Mutating a minibinder against the small subunit of acetolactate synthase

The starting design was a minibinder of 68 residues, with a long helix followed by strands, and the modelling could not place it on its target with any confidence. Its sequence was: SREQRRRAMETLFDFLIAAADYYENIGAEIVSVSAAPDLDGNVRVALVVKDPDGSERVEKFVLVPRQN

The target was the small subunit of acetolactate synthase from a bacterium of the candidate phyla, possibly a single domain of it: MFKIIIATVSNTPGVLNQVSSLLRRRNFNICSLTVAPMIDKNFSKMIINLEEGVDATQVSKHLHKLINVLKVSIYNGDSTDIILHESLFLKVNATRASRAEVLQFGAVYNATIVNLNNKDITFQYSAHPDKIQEFIEIMTTFGIKDVVQSGITAIGK

Structure prediction before any mutation:
């Protein structure tokens, strides 16, 4: 089960460098990183999606040592205490033989077609990260030309 | 693969360290970051940067990890 870290950081010069240097030096693998300012622009939320198997408690311990990191919360990917969302563009091969099936899976997931031609179909899909992964996996059998993921965003309940 | 993902994350962190220094040196501020890997083992990064005059712009990058 993957873990999500939500850190509140001060919007001071160097905070991104400090966090990035820590993650790099300790070889913590992550699946995505998003940073955006809070309503109080003196602060930002940093959302770190940890690769499965990474010790989130160790990551939290190291982050807390940074003076500009004010709060660190750890959530399981299936926690009922947060809402998770991710956006995806997925370009899938769609041969004459496979096009109908690709379209059917797109419809099943309620994905939006944003480009269509003789060789491929491009979908936009926004959902819980688990659904994003499922959609990518099911489309893999047709051949994926390109994937663009936004990274996981999260908000507490 | 695990090794491919590791190289991608190393590349991302090295990039973010360098980017933070670069924008600071020109008087700009990175206000938002979005980064995630793609299928080819590259990392797509979008930065929102605020210039000294208060205007914001989006910088997009595709990071290609080095082989050992």
């Amino acid at each position: 089960m993957f873990k999500i870290i939500i850190a509140t950081v001060s919007n001071t010069p160097g905070v991104l460098n400090q966090v990035s240097s820590l993650l790099r030096r300790r070889n913590f693998n992550i699946c995505s990183l998003t940073v955006a300012p809070m309503i109080d622009k003196n602060f930002s939320k940093m959302i770190i999606n940890l690769e499965e198997g990474v010790d989130a408690t160790q990551v939290s311990k190291h982050l807390h040592k940074l003076i500009n990191v004010l709060k660190v919360s750890i959530y399981n990917g299936d926690s009922t205490d947060i809402i998770l969302h991710e956006s995806l563009f997925l370009k899938v091969n769609a041969t004459r033989a496979s096009r109908a099936e690709v379209l059917q899976f797109g419809a099943v997931y309620n994905a939006t077609i944003v480009n269509l031609n003789n060789k491929d179909i491009t979908f936009q899909y926004s959902a819980h990260p688990d659904k994003i992964q499922e959609f990518i996996e099911i489309m893999t059998t047709f051949g994926i030309k390109d994937v663009v993921q936004s990274g996981i965003t999260a908000i507490g309940k | 693969s695990r090794e491919q993902r590791r190289r991608a994350m190393e590349t991302l962190f090295d990039f973010l360290i360098a980017a933070a220094d670069y924008y600071e040196n020109i008087g700009a501020e990175i206000v938002s970051v979005s980064a995630a890997p793609d299928l080819d083992g590259n990392v797509r990064v979008a930065l929102v940067v605020k210039d000294p005059d208060g205007s914001e712009r989006v910088e997009k990058f595709v990071l290609v990890p080095r082989q050992n």

All the structures here were computed, and each outcome reflects a prediction about the interface, with no affinity ever measured. Every round was compared with the parent, meaning the best design up to that point.

The first round paired Arg6Met in the binder's helix with Pro37Glu in its first strand, and was predicted to impair binding. The pair removed a positive charge and added a negative one. Neither parent nor variant settled into a reliable pose, so no contacts could explain the decline or assign it to either mutation.

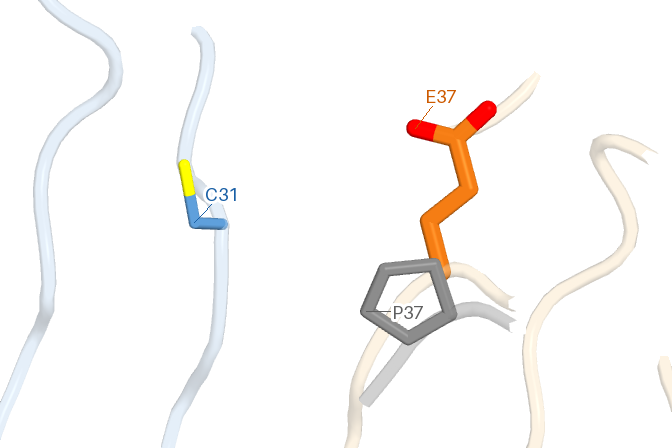
Pro37Glu is shown near the target's Cys31, with the old side chain in gray, the new one in orange and target residues in blue. These views use one predicted model apiece and draw its polar contacts as dashes; the text follows the consensus of the predictions, so the two can differ.

Round two made Leu12Ala and Leu16Met, both in the helix, and predicted binding stayed about the same. In the variant, the binder's Met16 lay against the target's Leu16 and Leu33, while Ala12 found no consistent partner. A flexible, oily methionine is a reasonable neighbor for two leucines, but the pair brought no net gain, and the starting design remained the parent.

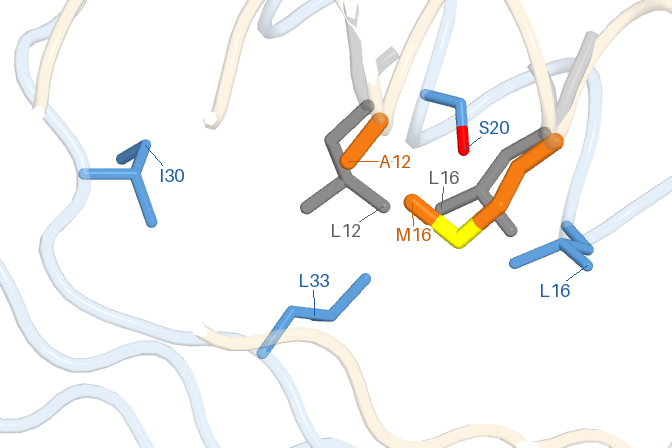
Leu16Met and Leu12Ala are shown with the target's Leu16, Ser20, Ile30 and Leu33.

Asp14Trp, also in the helix, came next and was predicted to impair binding. A small acid had become a large, neutral aromatic. The placement was uncertain both before and after, which left the cause unclear.

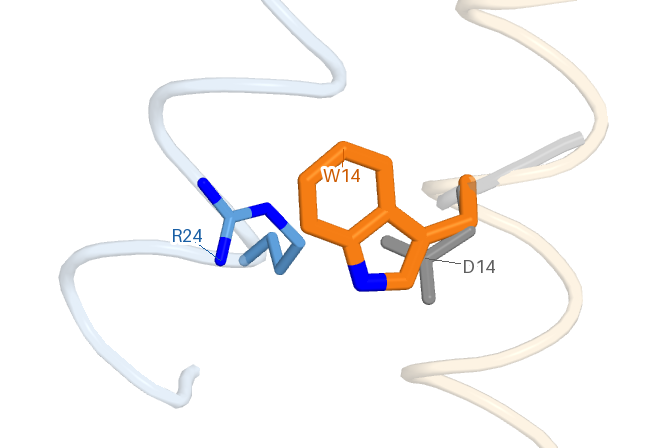
Asp14Trp is shown beside the target's Arg24.

Round four combined Glu10Arg in the helix with Asp51Glu in the second strand, with little effect on predicted binding. The binder's new Arg10 sat close to the target's Arg24, putting two positive charges together, and its Glu51 made no lasting contact. Neither offered an evident attraction, and neither was kept.

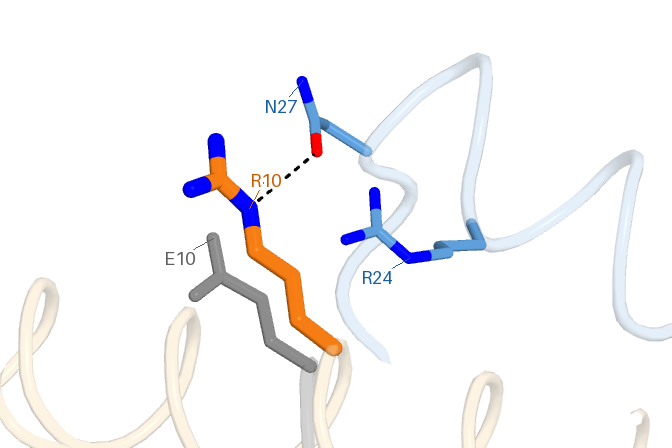
Glu10Arg is shown with the target's Arg24 and Asn27.

In round five, Glu10Ile and Pro37Leu together were predicted to improve binding. Where the parent had no dependable pose, the binder's Ile10 now rested against the target's Arg24, and its Leu37 formed a backbone-to-backbone hydrogen bond with the target's Cys31. Arginine has a hydrocarbon stem that an isoleucine can lean on. Proline lacks a backbone amide hydrogen, so replacing it can help a strand pair with a neighbor. Glutamate had supplied that hydrogen too, in a pair that fared worse, so losing the proline was no guarantee. The credit could not be divided, and both mutations passed into the new parent.

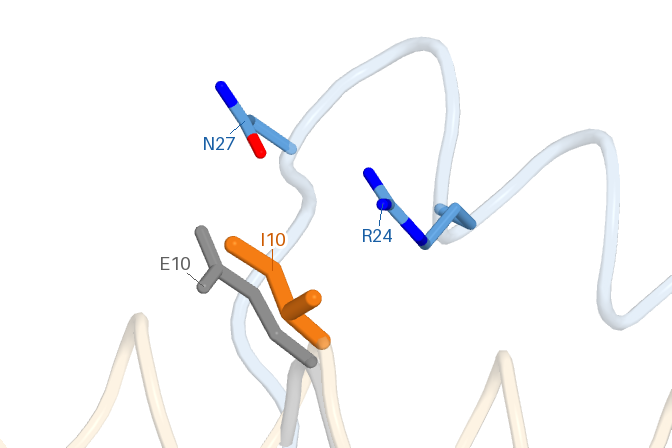
Glu10Ile is shown with the target's Arg24 and Asn27.

Round six changed the next residue along the strand, Asp38Gln, and was predicted to improve binding greatly. The aspartate had only grazed the target's Val147, whereas the glutamine made a hydrogen bond to the backbone of the target's Gln149. Glutamine is longer by one carbon, and its amide can donate a hydrogen bond as well as accept one, which plausibly let it engage a backbone that aspartate could not. The binder's Leu37 also began to pack against the target's Cys31, and the binder's Ser32 against the target's Ala36. This variant became the parent.

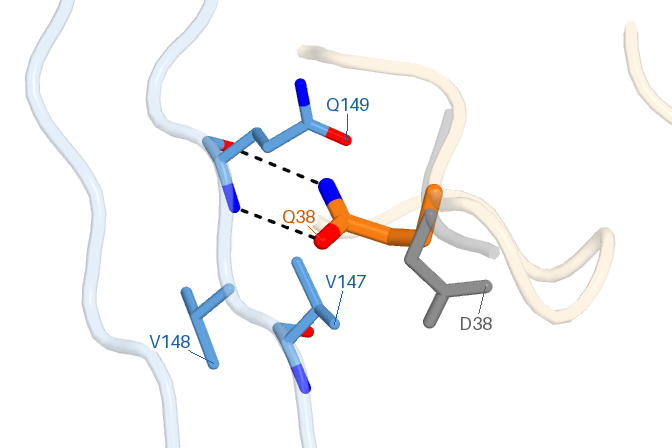
Asp38Gln is shown with the target's Val147, Val148 and Gln149.

Asp14Glu, in round seven, left predicted binding essentially unchanged. In this parent, the binder's Asp14 both packed against the target's Arg24 and formed a salt bridge with it. Glutamate gave up the packing but held the salt bridge, suggesting that charge mattered more here than length. Tryptophan could not have made such a bridge, though it had been tried in a design with no settled pose. Aspartate stayed.

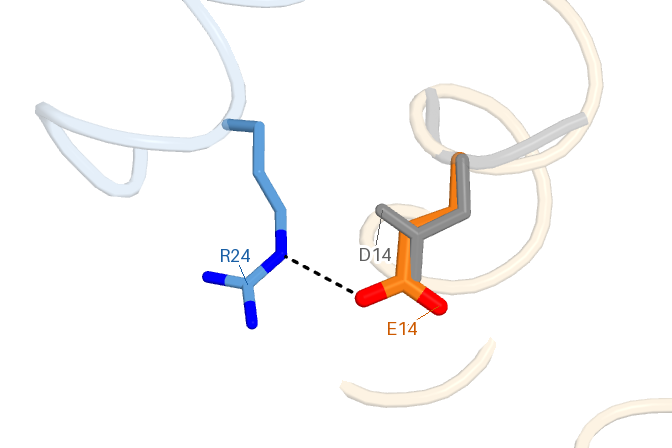
Asp14Glu is shown beside the target's Arg24.

Round eight returned to the first strand with Ser34Asp, which was predicted to improve binding. The serine had been hydrogen bonded to the backbone of the target's Ser150, and the aspartate bonded to that of Gly151 instead. A carboxylate is a strong acceptor for a backbone amide, so it may have made the better anchor. Meanwhile the binder's Ala36 came to rest on the target's Ser150, and the binder's Ser32 left the target's Ala36. Asp34 was carried forward.

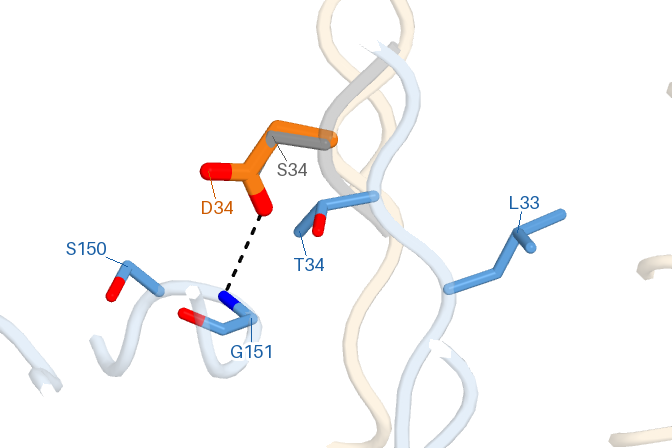
Ser34Asp is shown with the target's Leu33, Thr34, Ser150 and Gly151.

With Asp21Asn in the helix, round nine made no appreciable difference to predicted binding. The aspartate had no regular partner, and the asparagine merely brushed the target's Asn17. Charge seemed to count for little at this fringe of the interface, and the parent stood.

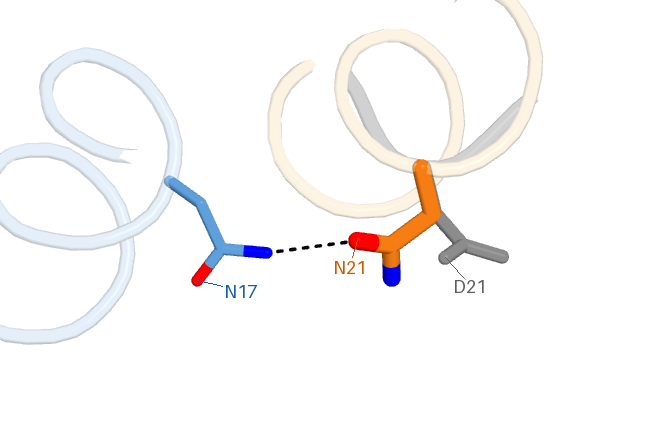
Asp21Asn is shown near the target's Asn17.

Round ten tried Gln4Glu, near the start of the helix, and predicted binding again held level. Neither side chain kept in touch with the target, so the added charge had no apparent partner there. The mutation was dropped.

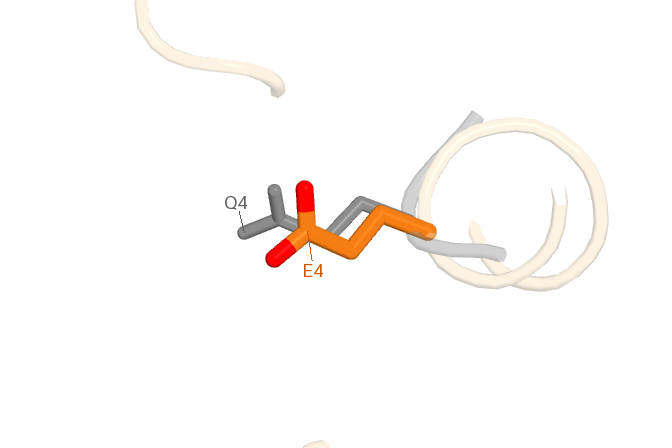
Gln4Glu is shown, with no target residue near enough to be drawn.

Ala36Glu, in the first strand, was predicted in round eleven to impair binding severely. The alanine had sat against the target's Ser150. The glutamate touched more, reaching the target's Ser32, Gln149, Ser150 and Gly151, but it brought its charge close to the target's Glu86. Although the binder's Ser32 regained its contact, its Leu37 stopped packing on the target's Cys31, and its Leu39 lost the target's Ile136. Crowding and repulsion probably combined to unseat this end of the strand. A side chain can touch more of a target and still fit it less well.

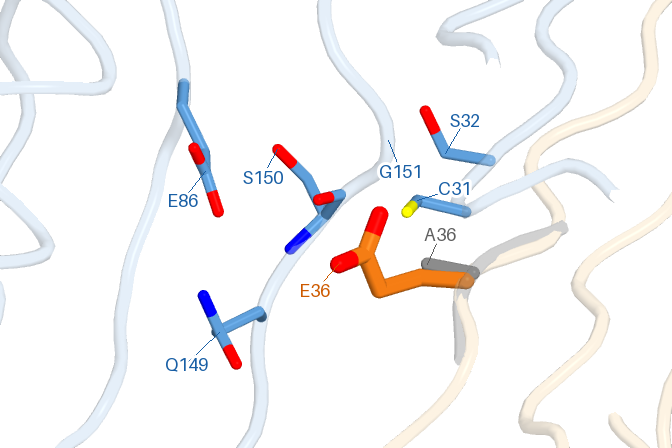
Ala36Glu is shown with the target's Cys31, Ser32, Glu86, Gln149, Ser150 and Gly151.

Round twelve tested the neighboring Ala35Trp, and it too was predicted to impair binding heavily. The binder's Ala35 had shared a backbone hydrogen bond with the target's Leu33. With tryptophan, the design could no longer be placed reliably at all. The likely reason was that so large a ring had no room where the two backbones needed to come close.

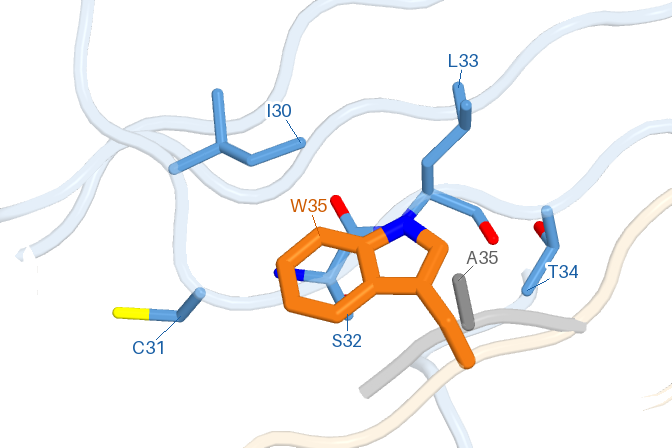
Ala35Trp is shown, laid onto the parent's pose, with the target's Ile30, Cys31, Ser32, Leu33 and Thr34.

For Gln38Met, in round thirteen, the prediction was a sharp impairment of binding. The hydrogen bond to the backbone of the target's Gln149 disappeared, and methionine just skimmed the target's Val147, much as aspartate had. The binder's Ser32 made contact again, but its Ala36, Leu37 and Leu39 lost their packing on the target's Ser150, Cys31 and Ile136, respectively. Methionine has roughly the reach of glutamine without the amide, so length alone appeared insufficient. The hydrogen bond seemed to steady the whole stretch.

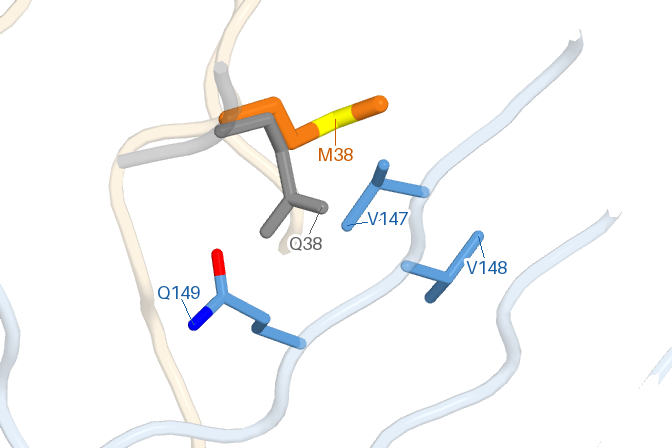
Gln38Met is shown with the target's Val147, Val148 and Gln149.

Round fourteen made Leu39Met, in the loop after that strand, and was predicted neither to improve nor to impair binding noticeably. Both side chains lay against the target's Ile136 and Val147, a nonpolar patch that apparently accepted either. A new contact between the binder's Arg6 and the target's Asn27 brought no clear benefit, and leucine was retained.

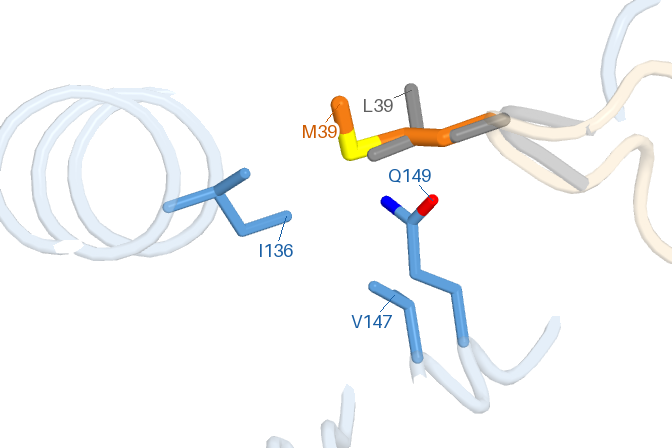
Leu39Met is shown with the target's Ile136, Val147 and Gln149.

Round fifteen joined Gln38Thr to Arg44Tyr in the second strand, a combination predicted to impair binding greatly. Threonine lost the bond to the target's Gln149 backbone and scarcely reached Val147. The binder's Arg44 had packed against the target's Val148, while tyrosine only glanced off Gln149. The effects spread: the binder's Met9 shifted from the target's Ile30 to Asn27, and its Val31 and Ala36 lost the target's Pro37 and Ser150, though its Ser32 regained contact. Threonine was probably too short to replace glutamine, but the tyrosine may have shared the blame.

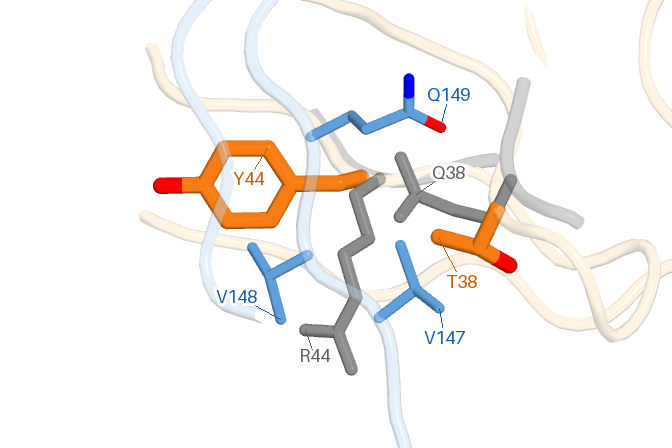
Arg44Tyr and Gln38Thr are shown with the target's Val147, Val148 and Gln149.

In round sixteen, Ile17Leu in the helix was predicted to impair binding. Isoleucine had covered Asn17, Ser20 and Ser21 on a target helix, and leucine kept only the first two. The two side chains are the same size, but isoleucine branches nearer the backbone, and that shape presumably suited this surface better. The binder's Ser32 once more met the target's Ala36, without making up the loss.

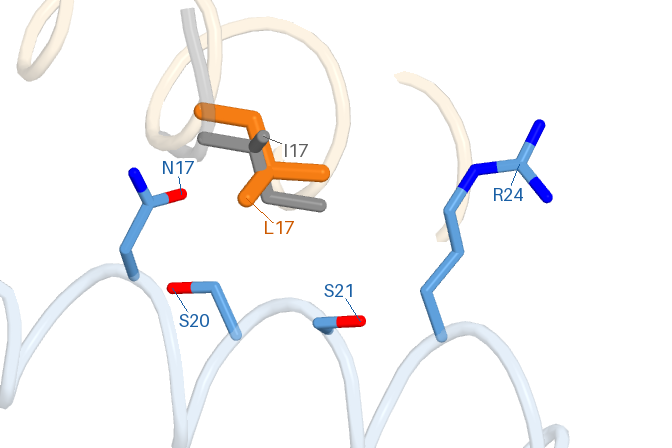
Ile17Leu is shown with the target's Asn17, Ser20, Ser21 and Arg24.

The best design overall was therefore the one from round eight, carrying Glu10Ile, Ser34Asp, Pro37Leu and Asp38Gln. It had a confidently modelled interface and was predicted to bind far better than the start. Its sequence was: SREQRRRAMITLFDFLIAAADYYENIGAEIVSVDAALQLDGNVRVALVVKDPDGSERVEKFVLVPRQN

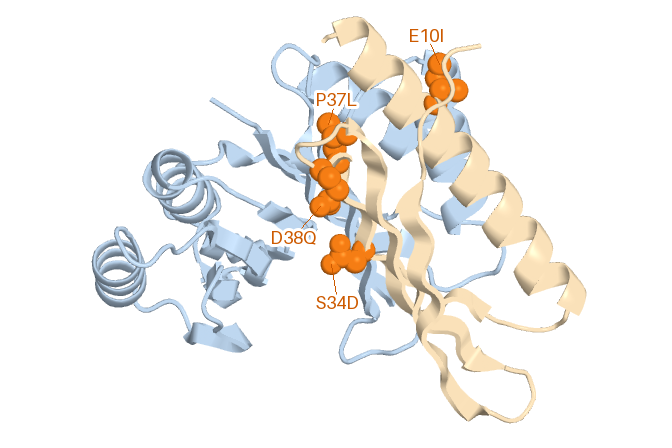
The whole final complex is shown with the target in pale blue, the binder in pale orange and the side chains that differ from the start as orange spheres.

What the predictions favored against this target was, first, a binder strand laid along the target's own, with Val33, Ala35 and Leu37 pairing their backbones with the target's Val35, Leu33 and Cys31. That strand did best with small residues at 35 and 36, an aspartate at 34 for the backbone of the target's Gly151 and, above all, a glutamine at 38 for the backbone of Gln149. Beyond it, either leucine or methionine at 39 covered the target's Ile136 and Val147, and Arg44 lay against its Val148.

The binder's helix supplied the other half. The favored arrangement surrounded the target's Arg24 with nonpolar Ile10 and Phe13 and an acid at 14, and set isoleucine at 17 against the target's helix. Untested contacts completed it, including the binder's Met9 on the target's Ile30 and its Arg5 in a salt bridge with the target's Glu51. The changes to avoid, according to the predictions, were bulk at 35, a long acid at 36 near the target's Glu86, loss of the amide at 38, and even the modest switch to leucine at 17.